Biochemist: What is the target, and where does the binder sit?

Structural biologist: It is a ribbon-helix-helix domain-containing protein from Pseudomonadota. The site spans a helical stretch and a neighbouring strand, along with adjoining loops. Every structure and binding effect here is computed rather than measured.

Biochemist: The target sequence is: MTDISSIYHPPVKRSVEIAGHKTSISLEPLFWDWLRKVAEEEGIPINALVARIDVERIGADNPPGLAGAIRQWLAARALGRHGG

The starting nanobody, numbered sequentially along its chain, is: QVQLQESGGGLVQAGGSLRLSCTTSGLTSSDAYMSWFRQAPGEEREFVGAIDVGTGFTDYADSVKGRFTISRDNAKNTFYLQMNSLKTEDTAVYYCAALVPAPGNPNRRELYWGQGTQVTVSS

The two are predicted to dock like this:
């Protein structure tokens, strides 16, 4: 049960609080919806999940930006490629 | 400059408990996301848990929920990981990390790591 109008949409900017400061993230609505559903499955607020991803991405050898990291994290989880 | 030092690691029997400490310096406010990670030999680094210092909200990996607890000593810049009901698969080097706003640019965040402390759980 998702927005059925289109999977193709420009990114939408939203603020997420990380470490006491709001951070602007631009993600397509499909990815906002996906992130929200995974946060619900994990039983945590969306900003807590984003903070976890942010720490993981910054610690990577070749860090992407946060929006890219979120997309990668979601895809890796769905594909069963989360090793850890 | 933020610096982190872990302590409290060691050898413990399965079913036992251990408390790790992360002593911080240079952390100027409650604007921090403090986390624990662990890494076993040949494995990728794994998220264990975190506390948002400003809100007090805690987050834990499924594998440690109900067994591990993160807390803070507000009178001191020390964060704790209380590990109960330890299992052999908890054996790893444990790292604390601090995600803080960059000085002069709060839209950027900086990540600082401690050196790690070894936890070994014997059966």
């Amino acid at each position: 049960m998702t927005d059925i109008s289109s999977i193709y949409h420009p990114p939408v900017k939203r603020s997420v609080e990380i470490a006491g400061h709001k951070t602007s993230i631009s993600l397509e609505p499909l990815f906002w919806d996906w992130l929200r559903k995974v946060a619900e499955e994990e039983g945590i607020p969306i900003n807590a999940l984003v903070a976890r991803i942010d720490v993981e991405r910054i610690g990577a050898d070749n860090p992407p930006g946060l929006a890219g990291a979120i997309r990668q994290w979601l895809a890796a989880r769905a594909l069963g490629r989360h090793g850890g | 400059q933020v610096q982190l030092q872990e302590s409290g690691g060691g050898l413990v029997q399965a079913g036992g408990s251990l408390r790790l400490s992360c002593t911080t310096s240079g952390l100027t406010s409650s604007d921090a996301y403090m986390s624990w990670f662990r890494q076993a030999p040949g494995e990728e680094r794994e998220f264990v848990g975190a506390i948002d210092v400003g809100t007090g909200f805690t987050d834990y990996a499924d594998s440690v929920k109900g067994r591990f607890t993160i807390s803070r000593d507000n009178a001191k810049n020390t964060f704790y990981l209380q590990m109960n009901s330890l299992k052999t698969e908890d054996t790893a080097v444990y790292y604390c990390a601090a995600l803080v706003p960059a000085p002069g640019n709060p839209n950027r965040r900086e990540l600082y790591w401690g050196q790690g402390t070894q936890v070994t759980v014997s059966s």

Is the Y33F variant, in CDR1, worth pursuing for binding?

Structural biologist: No, it is predicted to bind worse, so the start remains the parent, our best design so far. Like Tyr33, the binder's Phe33 rests against target Ala51 and Val55. Only the hydroxyl is gone, and the contacts don't explain why that matters.

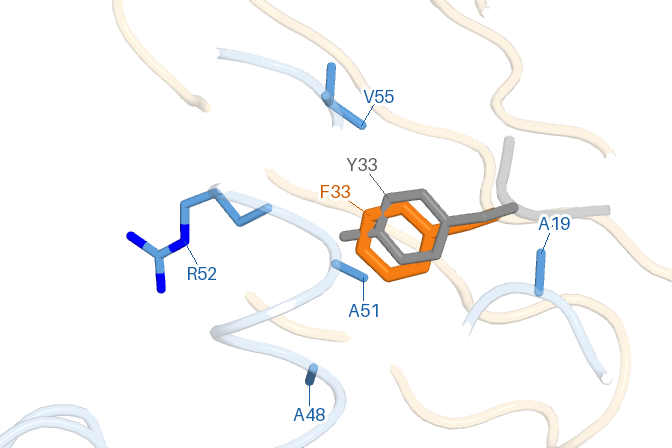
Y33F near target Ala51 and Val55, with the old side chain gray, the new one orange and target residues blue. In every panel, a dashed line is a polar contact in that particular model; only those that persist from model to model count as bonds in the text.

Biochemist: Is S35D expected to enhance or reduce affinity?

Structural biologist: It is expected to reduce it sharply, and no reliable pose emerges. The binder's Ser35, in CDR1, only grazes target Val55. A carboxylate beside that hydrophobic side chain would probably be costly to bury.

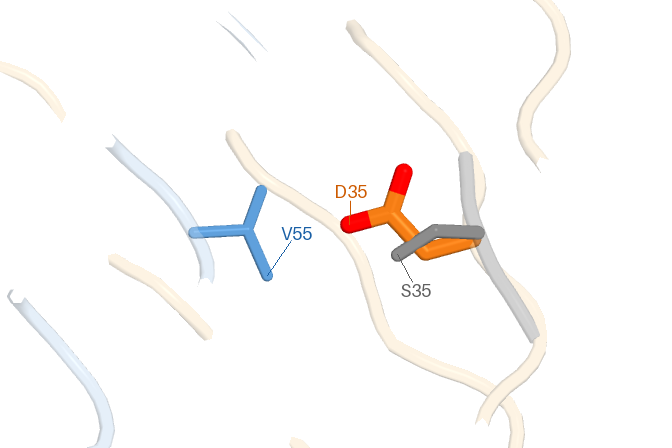
S35D laid onto the parent's pose, beside target Val55.

Biochemist: How should G54S/R108E rank against the parent?

Structural biologist: Above it in predicted binding, so it becomes the parent. In CDR2, Gly54 has no lasting contact, whereas Ser54 hydrogen-bonds to the backbone of target Gly20. The binder's Asp52 also gains a bond to the target's Ala19 backbone, while its Pro106 leaves target His21. CDR3 position 108 has no lasting contact either way. The new bonds are a plausible cause, but the charge reversal could contribute.

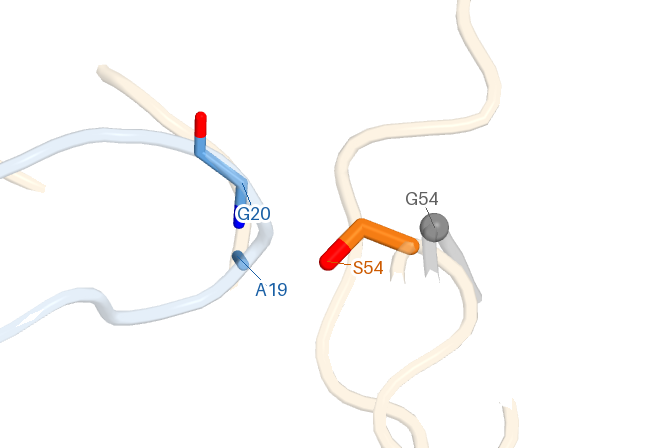
G54S beside target Ala19 and Gly20.

Biochemist: What does Y33L/L111F do to binding?

Structural biologist: Decline, and the predicted drop is large. The binder's Leu33 keeps target Ala51 and Val55 and adds Ile18 and Ala19. In CDR3, Phe111 keeps target Ile58 but loses Val55. Contacts with target Glu42, Ile44 and Pro45 also go, so the new packing may come at the expense of that edge of the site.

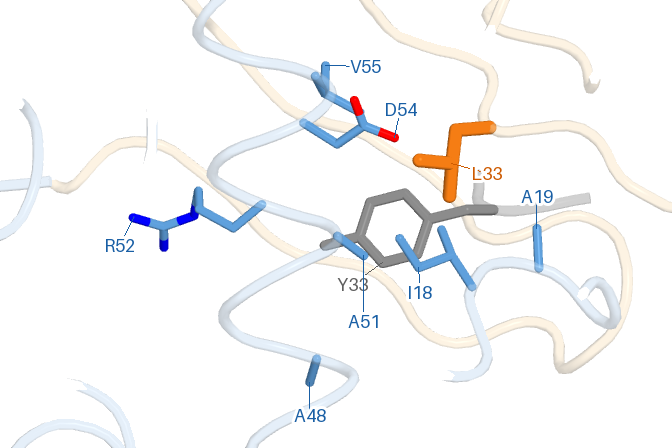
Y33L among target Ile18, Ala19, Ala51 and Val55.

Biochemist: Does D59S merit pursuing?

Structural biologist: No, predicted binding is weaker. The binder's Asp59, in CDR2, forms a salt bridge with target Arg52 and lies against Ile44. Serine cannot pair charges and hardly reaches Ile44. The bonds to the target's Ala19 and Gly20 backbone also vanish, suggesting that the salt bridge helps seat the whole loop.

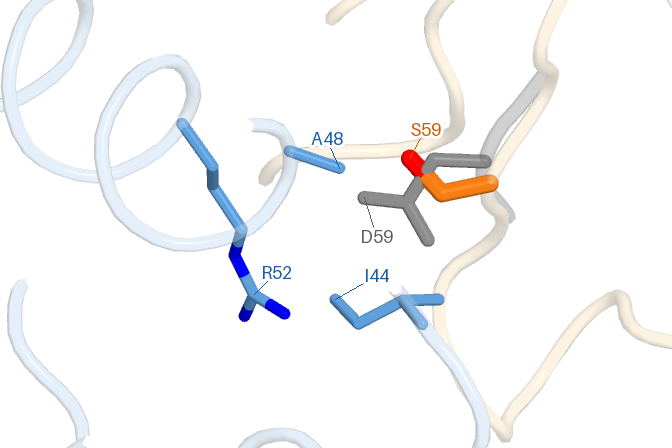
D59S near target Ile44 and Arg52.

Biochemist: Should A32L/D52E raise or lower affinity?

Structural biologist: Neither is expected, and the parent stays. CDR1 position 32 only brushes target Ala19 with either residue. The binder's longer Glu52 bonds to the backbone of both Ala19 and Gly20, but its Ser54 loses Gly20, and its framework Lys65 loses the backbone of target Glu42. Gains and losses seem to cancel.

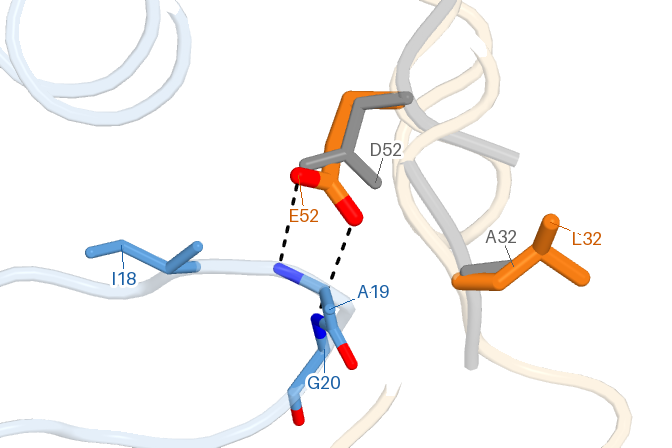
A32L/D52E near target Ile18, Ala19 and Gly20.

Biochemist: Where does S54G/L111S rank?

Structural biologist: Below the parent, by prediction. The binder's Gly54 gives up the bond to target Gly20, and its small, polar Ser111 still reaches target Ile58 but not Val55. The pose shifts, losing contacts with target Glu56 and Pro45. Either edit could be responsible.

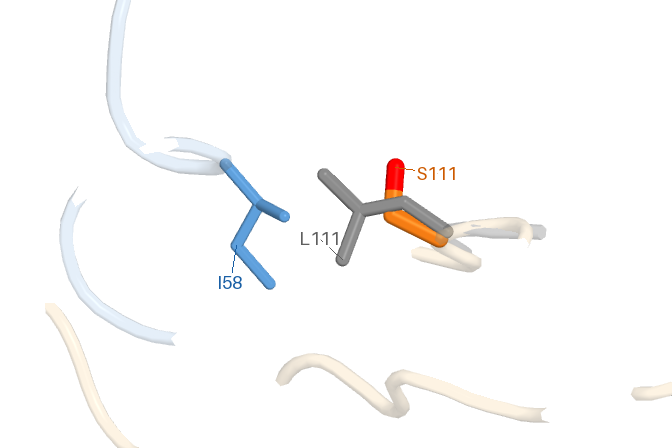
L111S by target Ile58, with the old binder laid onto the new pose.

Biochemist: A verdict on the effect of S35K/L99D?

Structural biologist: Decline, a steep one in the model, with no trustworthy pose. The parent's Leu99, in CDR3, lies against target Asp54 and Val55. An aspartate there would face a like charge, while the binder's Lys35 would bring bulk and charge near Val55. Both look unfavorable.

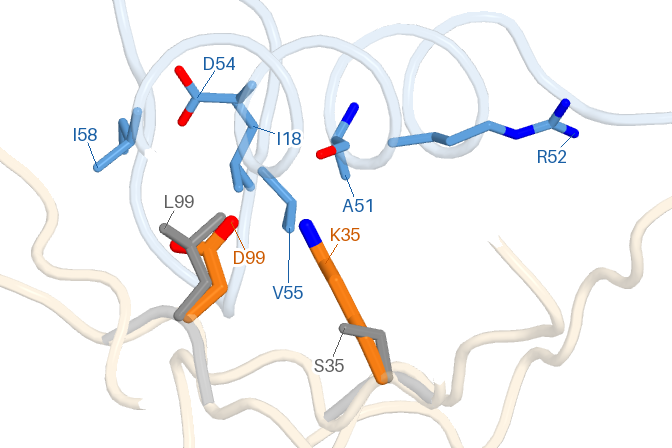
S35K/L99D laid onto the parent's pose, near target Asp54 and Val55.

Biochemist: Is Y33M/L99K worth taking further?

Structural biologist: No, it is predicted to bind far worse, and its placement is uncertain. The binder's Lys99 might seem a partner for target Asp54, but both replaced residues cover target Val55. Two flexible chains, one charged, may cover it poorly.

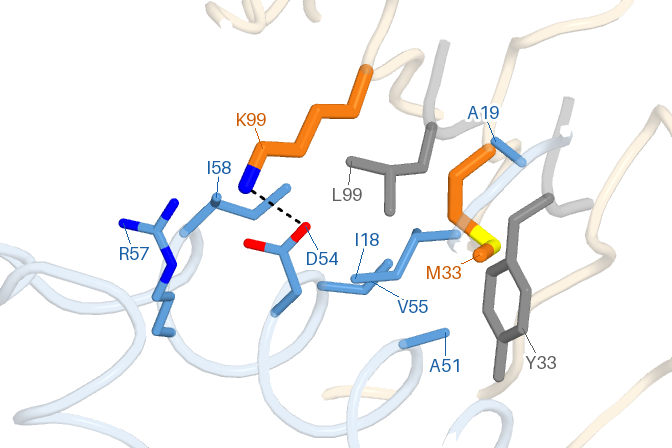
Y33M/L99K near target Ala51, Asp54 and Val55.

Biochemist: Would D31S/L99I enhance affinity or reduce it?

Structural biologist: A large reduction is expected. In CDR1, Asp31 hydrogen-bonds to and rests against target His21, whereas Ser31 merely skims Ala19. The binder's Ile99 keeps target Asp54 and Val55 and adds Ile18, yet the bonds to the Ala19 and Gly20 backbone go, and its Leu111 leaves Val55. The lost histidine bond and the altered shape at position 99 are both suspects.

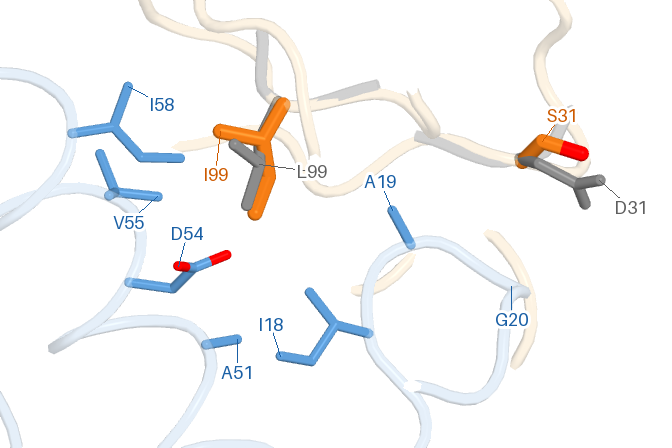
D31S/L99I near target Ile18, Ala19, Asp54 and Val55.

Biochemist: How does F57I compare with the parent?

Structural biologist: It ranks higher in predicted binding and becomes the parent. In CDR2, Phe57 touches target Ile44, Pro45 and Ala48, while Ile57 touches only Pro45. However, the binder's Tyr33 gains a hydrogen bond to the backbone of target Arg52, and its Arg109 now lies against target Asp54. The smaller side chain may let the binder settle better.

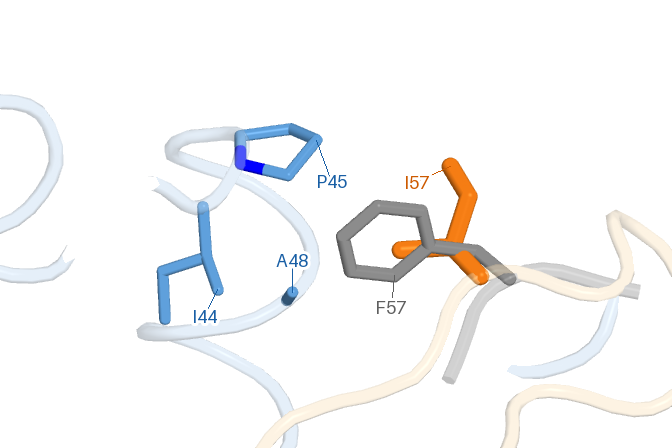
F57I beside target Ile44, Pro45 and Ala48.

Biochemist: What is the consequence of N107D?

Structural biologist: None, as far as the prediction goes, so the parent is kept. At this CDR3 position, both residues hydrogen-bond to target Thr23 and the Ser24 backbone, as their similar shapes allow. The binder's Arg109 loses its own bond to Thr23 at no evident cost.

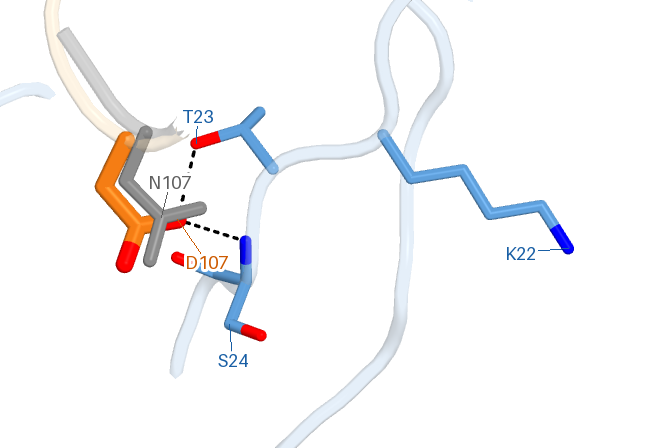
N107D beside target Thr23 and Ser24.

Biochemist: Is S35M/D52N a candidate to pursue?

Structural biologist: No, modelled binding is much poorer, with no dependable pose. The binder's Asn52 could in principle keep the bond to the backbone of target Ala19. Its Met35 is uncharged but may be too large beside target Val55, though this pair cannot establish that.

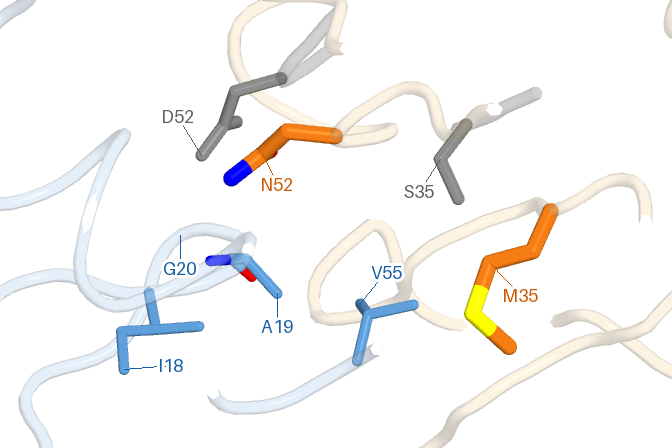
S35M/D52N near target Ala19, Gly20 and Val55.

Biochemist: Which way is S35A/R109F expected to move affinity?

Structural biologist: Down, in the prediction. The binder's Arg109, in CDR3, forms a salt bridge with target Asp54, hydrogen-bonds to Thr23 and lies against Ile18. Phe109 touches Ile18 and His21 but makes neither polar interaction, and the binder's Asp31 loses His21. Its Ala35 has no lasting contact. The lost charge pair is a likely contributor.

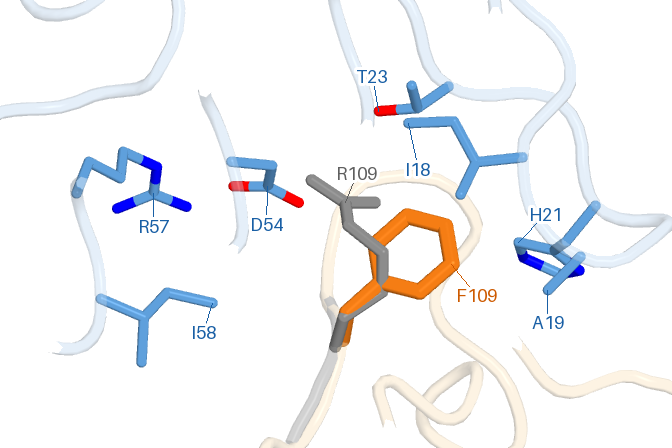
R109F among target Ile18, His21, Thr23 and Asp54.

Biochemist: And how does R109G rank?

Structural biologist: Below the parent in predicted binding. Glycine gives up the salt bridge and the packing, and only grazes target Ile58. This lone edit suggests that the arginine is useful despite the like charge of nearby target Arg57.

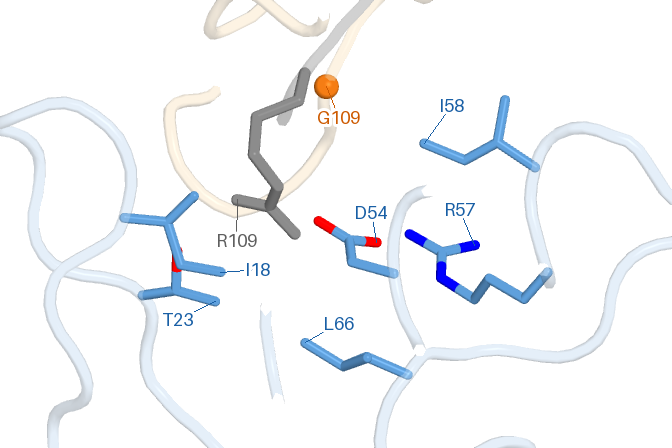
R109G near target Asp54, Arg57 and Ile58.

Biochemist: Can you sum up D31P/R109F?

Structural biologist: Decline, predicted to be severe, and no pose is convincing. The new side chains can supply neither the hydrogen bond to target His21 nor the salt bridge to target Asp54. Proline may also distort CDR1.

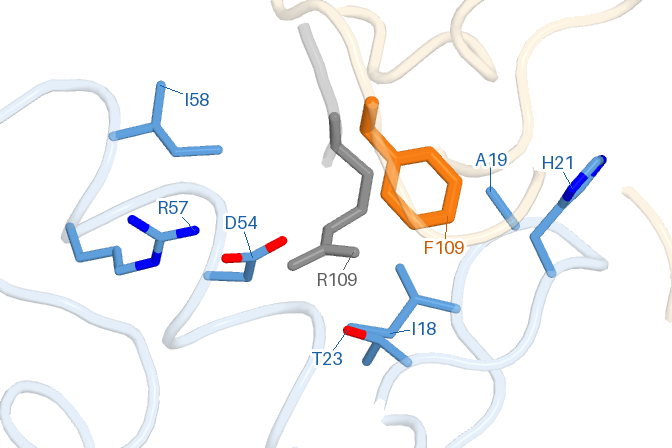
R109F laid onto the parent's pose, near target Ile18, His21 and Asp54.

Biochemist: Is there a binding case for T58A/L99I?

Structural biologist: No, the predicted loss is large and the pose unresolved. The binder's Thr58, in CDR2, scarcely meets target Ile44. Both candidates carrying Ile99 fare badly, so its shape may fit poorly against target Asp54 and Val55, although neither isolates it.

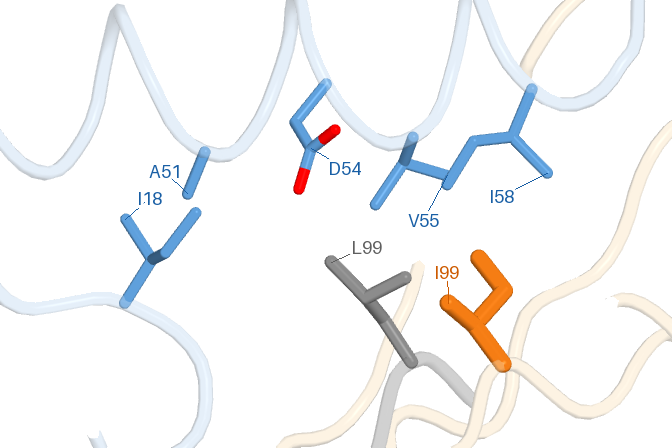
L99I near target Ile18, Asp54 and Val55.

Biochemist: Is S30N/L99V expected to help or hurt affinity?

Structural biologist: It is expected to help, and it becomes the parent. CDR1 position 30 has no lasting contact before or after. The binder's Val99 keeps target Val55 but releases Asp54, and its Asn107 loses the bonds to target Thr23 and Ser24. These losses don't explain the gain. Valine, a carbon shorter than leucine or isoleucine, may relieve crowding, but Asn30 could also contribute.

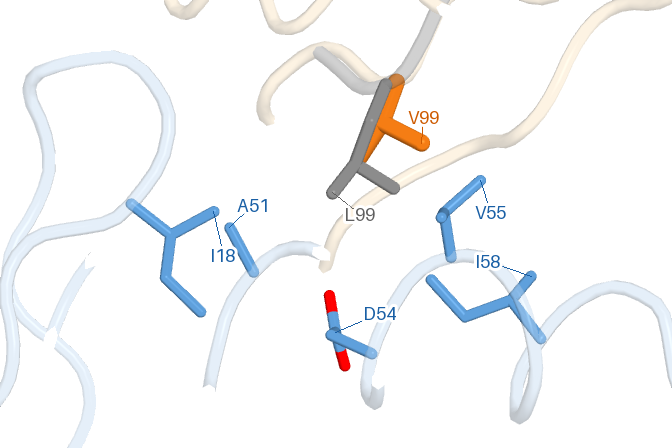
L99V near target Asp54 and Val55.

Biochemist: Where would you place R109Y against the parent?

Structural biologist: Far below it in predicted binding. The binder's Tyr109 lies against target Ile18 and Thr23 and hydrogen-bonds to the His21 backbone, but the salt bridge with target Asp54 is gone. Those contacts apparently cannot replace it, and the ring's bulk may add a cost.

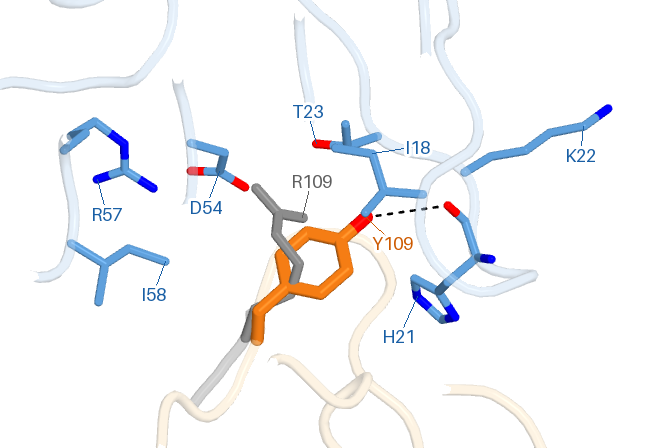
R109Y among target Ile18, His21, Thr23 and Asp54.

Biochemist: Which design is best overall?

Structural biologist: The one carrying S30N/G54S/F57I/L99V/R108E. It is predicted to bind far better than the start, with a confidently modelled interface.

Its sequence is: QVQLQESGGGLVQAGGSLRLSCTTSGLTSNDAYMSWFRQAPGEEREFVGAIDVSTGITDYADSVKGRFTISRDNAKNTFYLQMNSLKTEDTAVYYCAAVVPAPGNPNERELYWGQGTQVTVSS

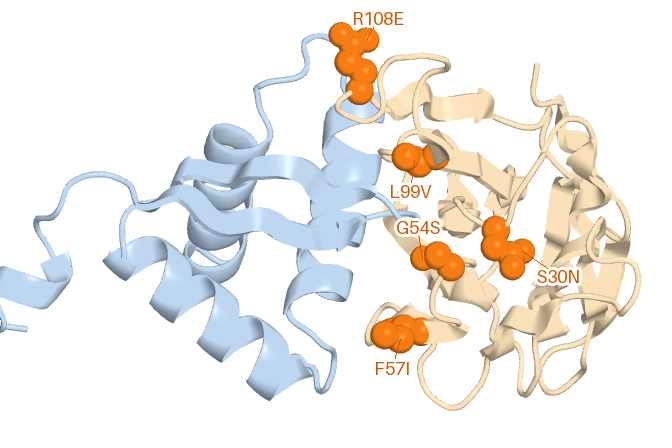
The final complex, with the target pale blue, the binder pale orange and side chains that differ from the start as orange spheres.

Biochemist: So what does this target want from a binder?

Structural biologist: The predictions favor hydrophobic cover for its helical face. The binder's Tyr33, Val99 and framework Phe37 surround target Val55, with Leu111 on target Ile58 and framework Phe47 on target Arg52. At binder position 57, isoleucine against target Pro45 is preferred to phenylalanine.

They also favor two salt bridges, from binder Asp59 to target Arg52 and from binder Arg109 to target Asp54. Along the strand and its loop, the favored design has short polar side chains: binder Asp31 for target His21, and binder Asp52 and Ser54 for the Ala19 and Gly20 backbone.

They disfavor removing the hydroxyl of binder Tyr33, breaking either salt bridge or putting aspartate at binder position 35. Judging only from paired edits, bulk at position 35 and charge or isoleucine at position 99 are also best avoided. Extra contacts alone do not bring better predicted binding here.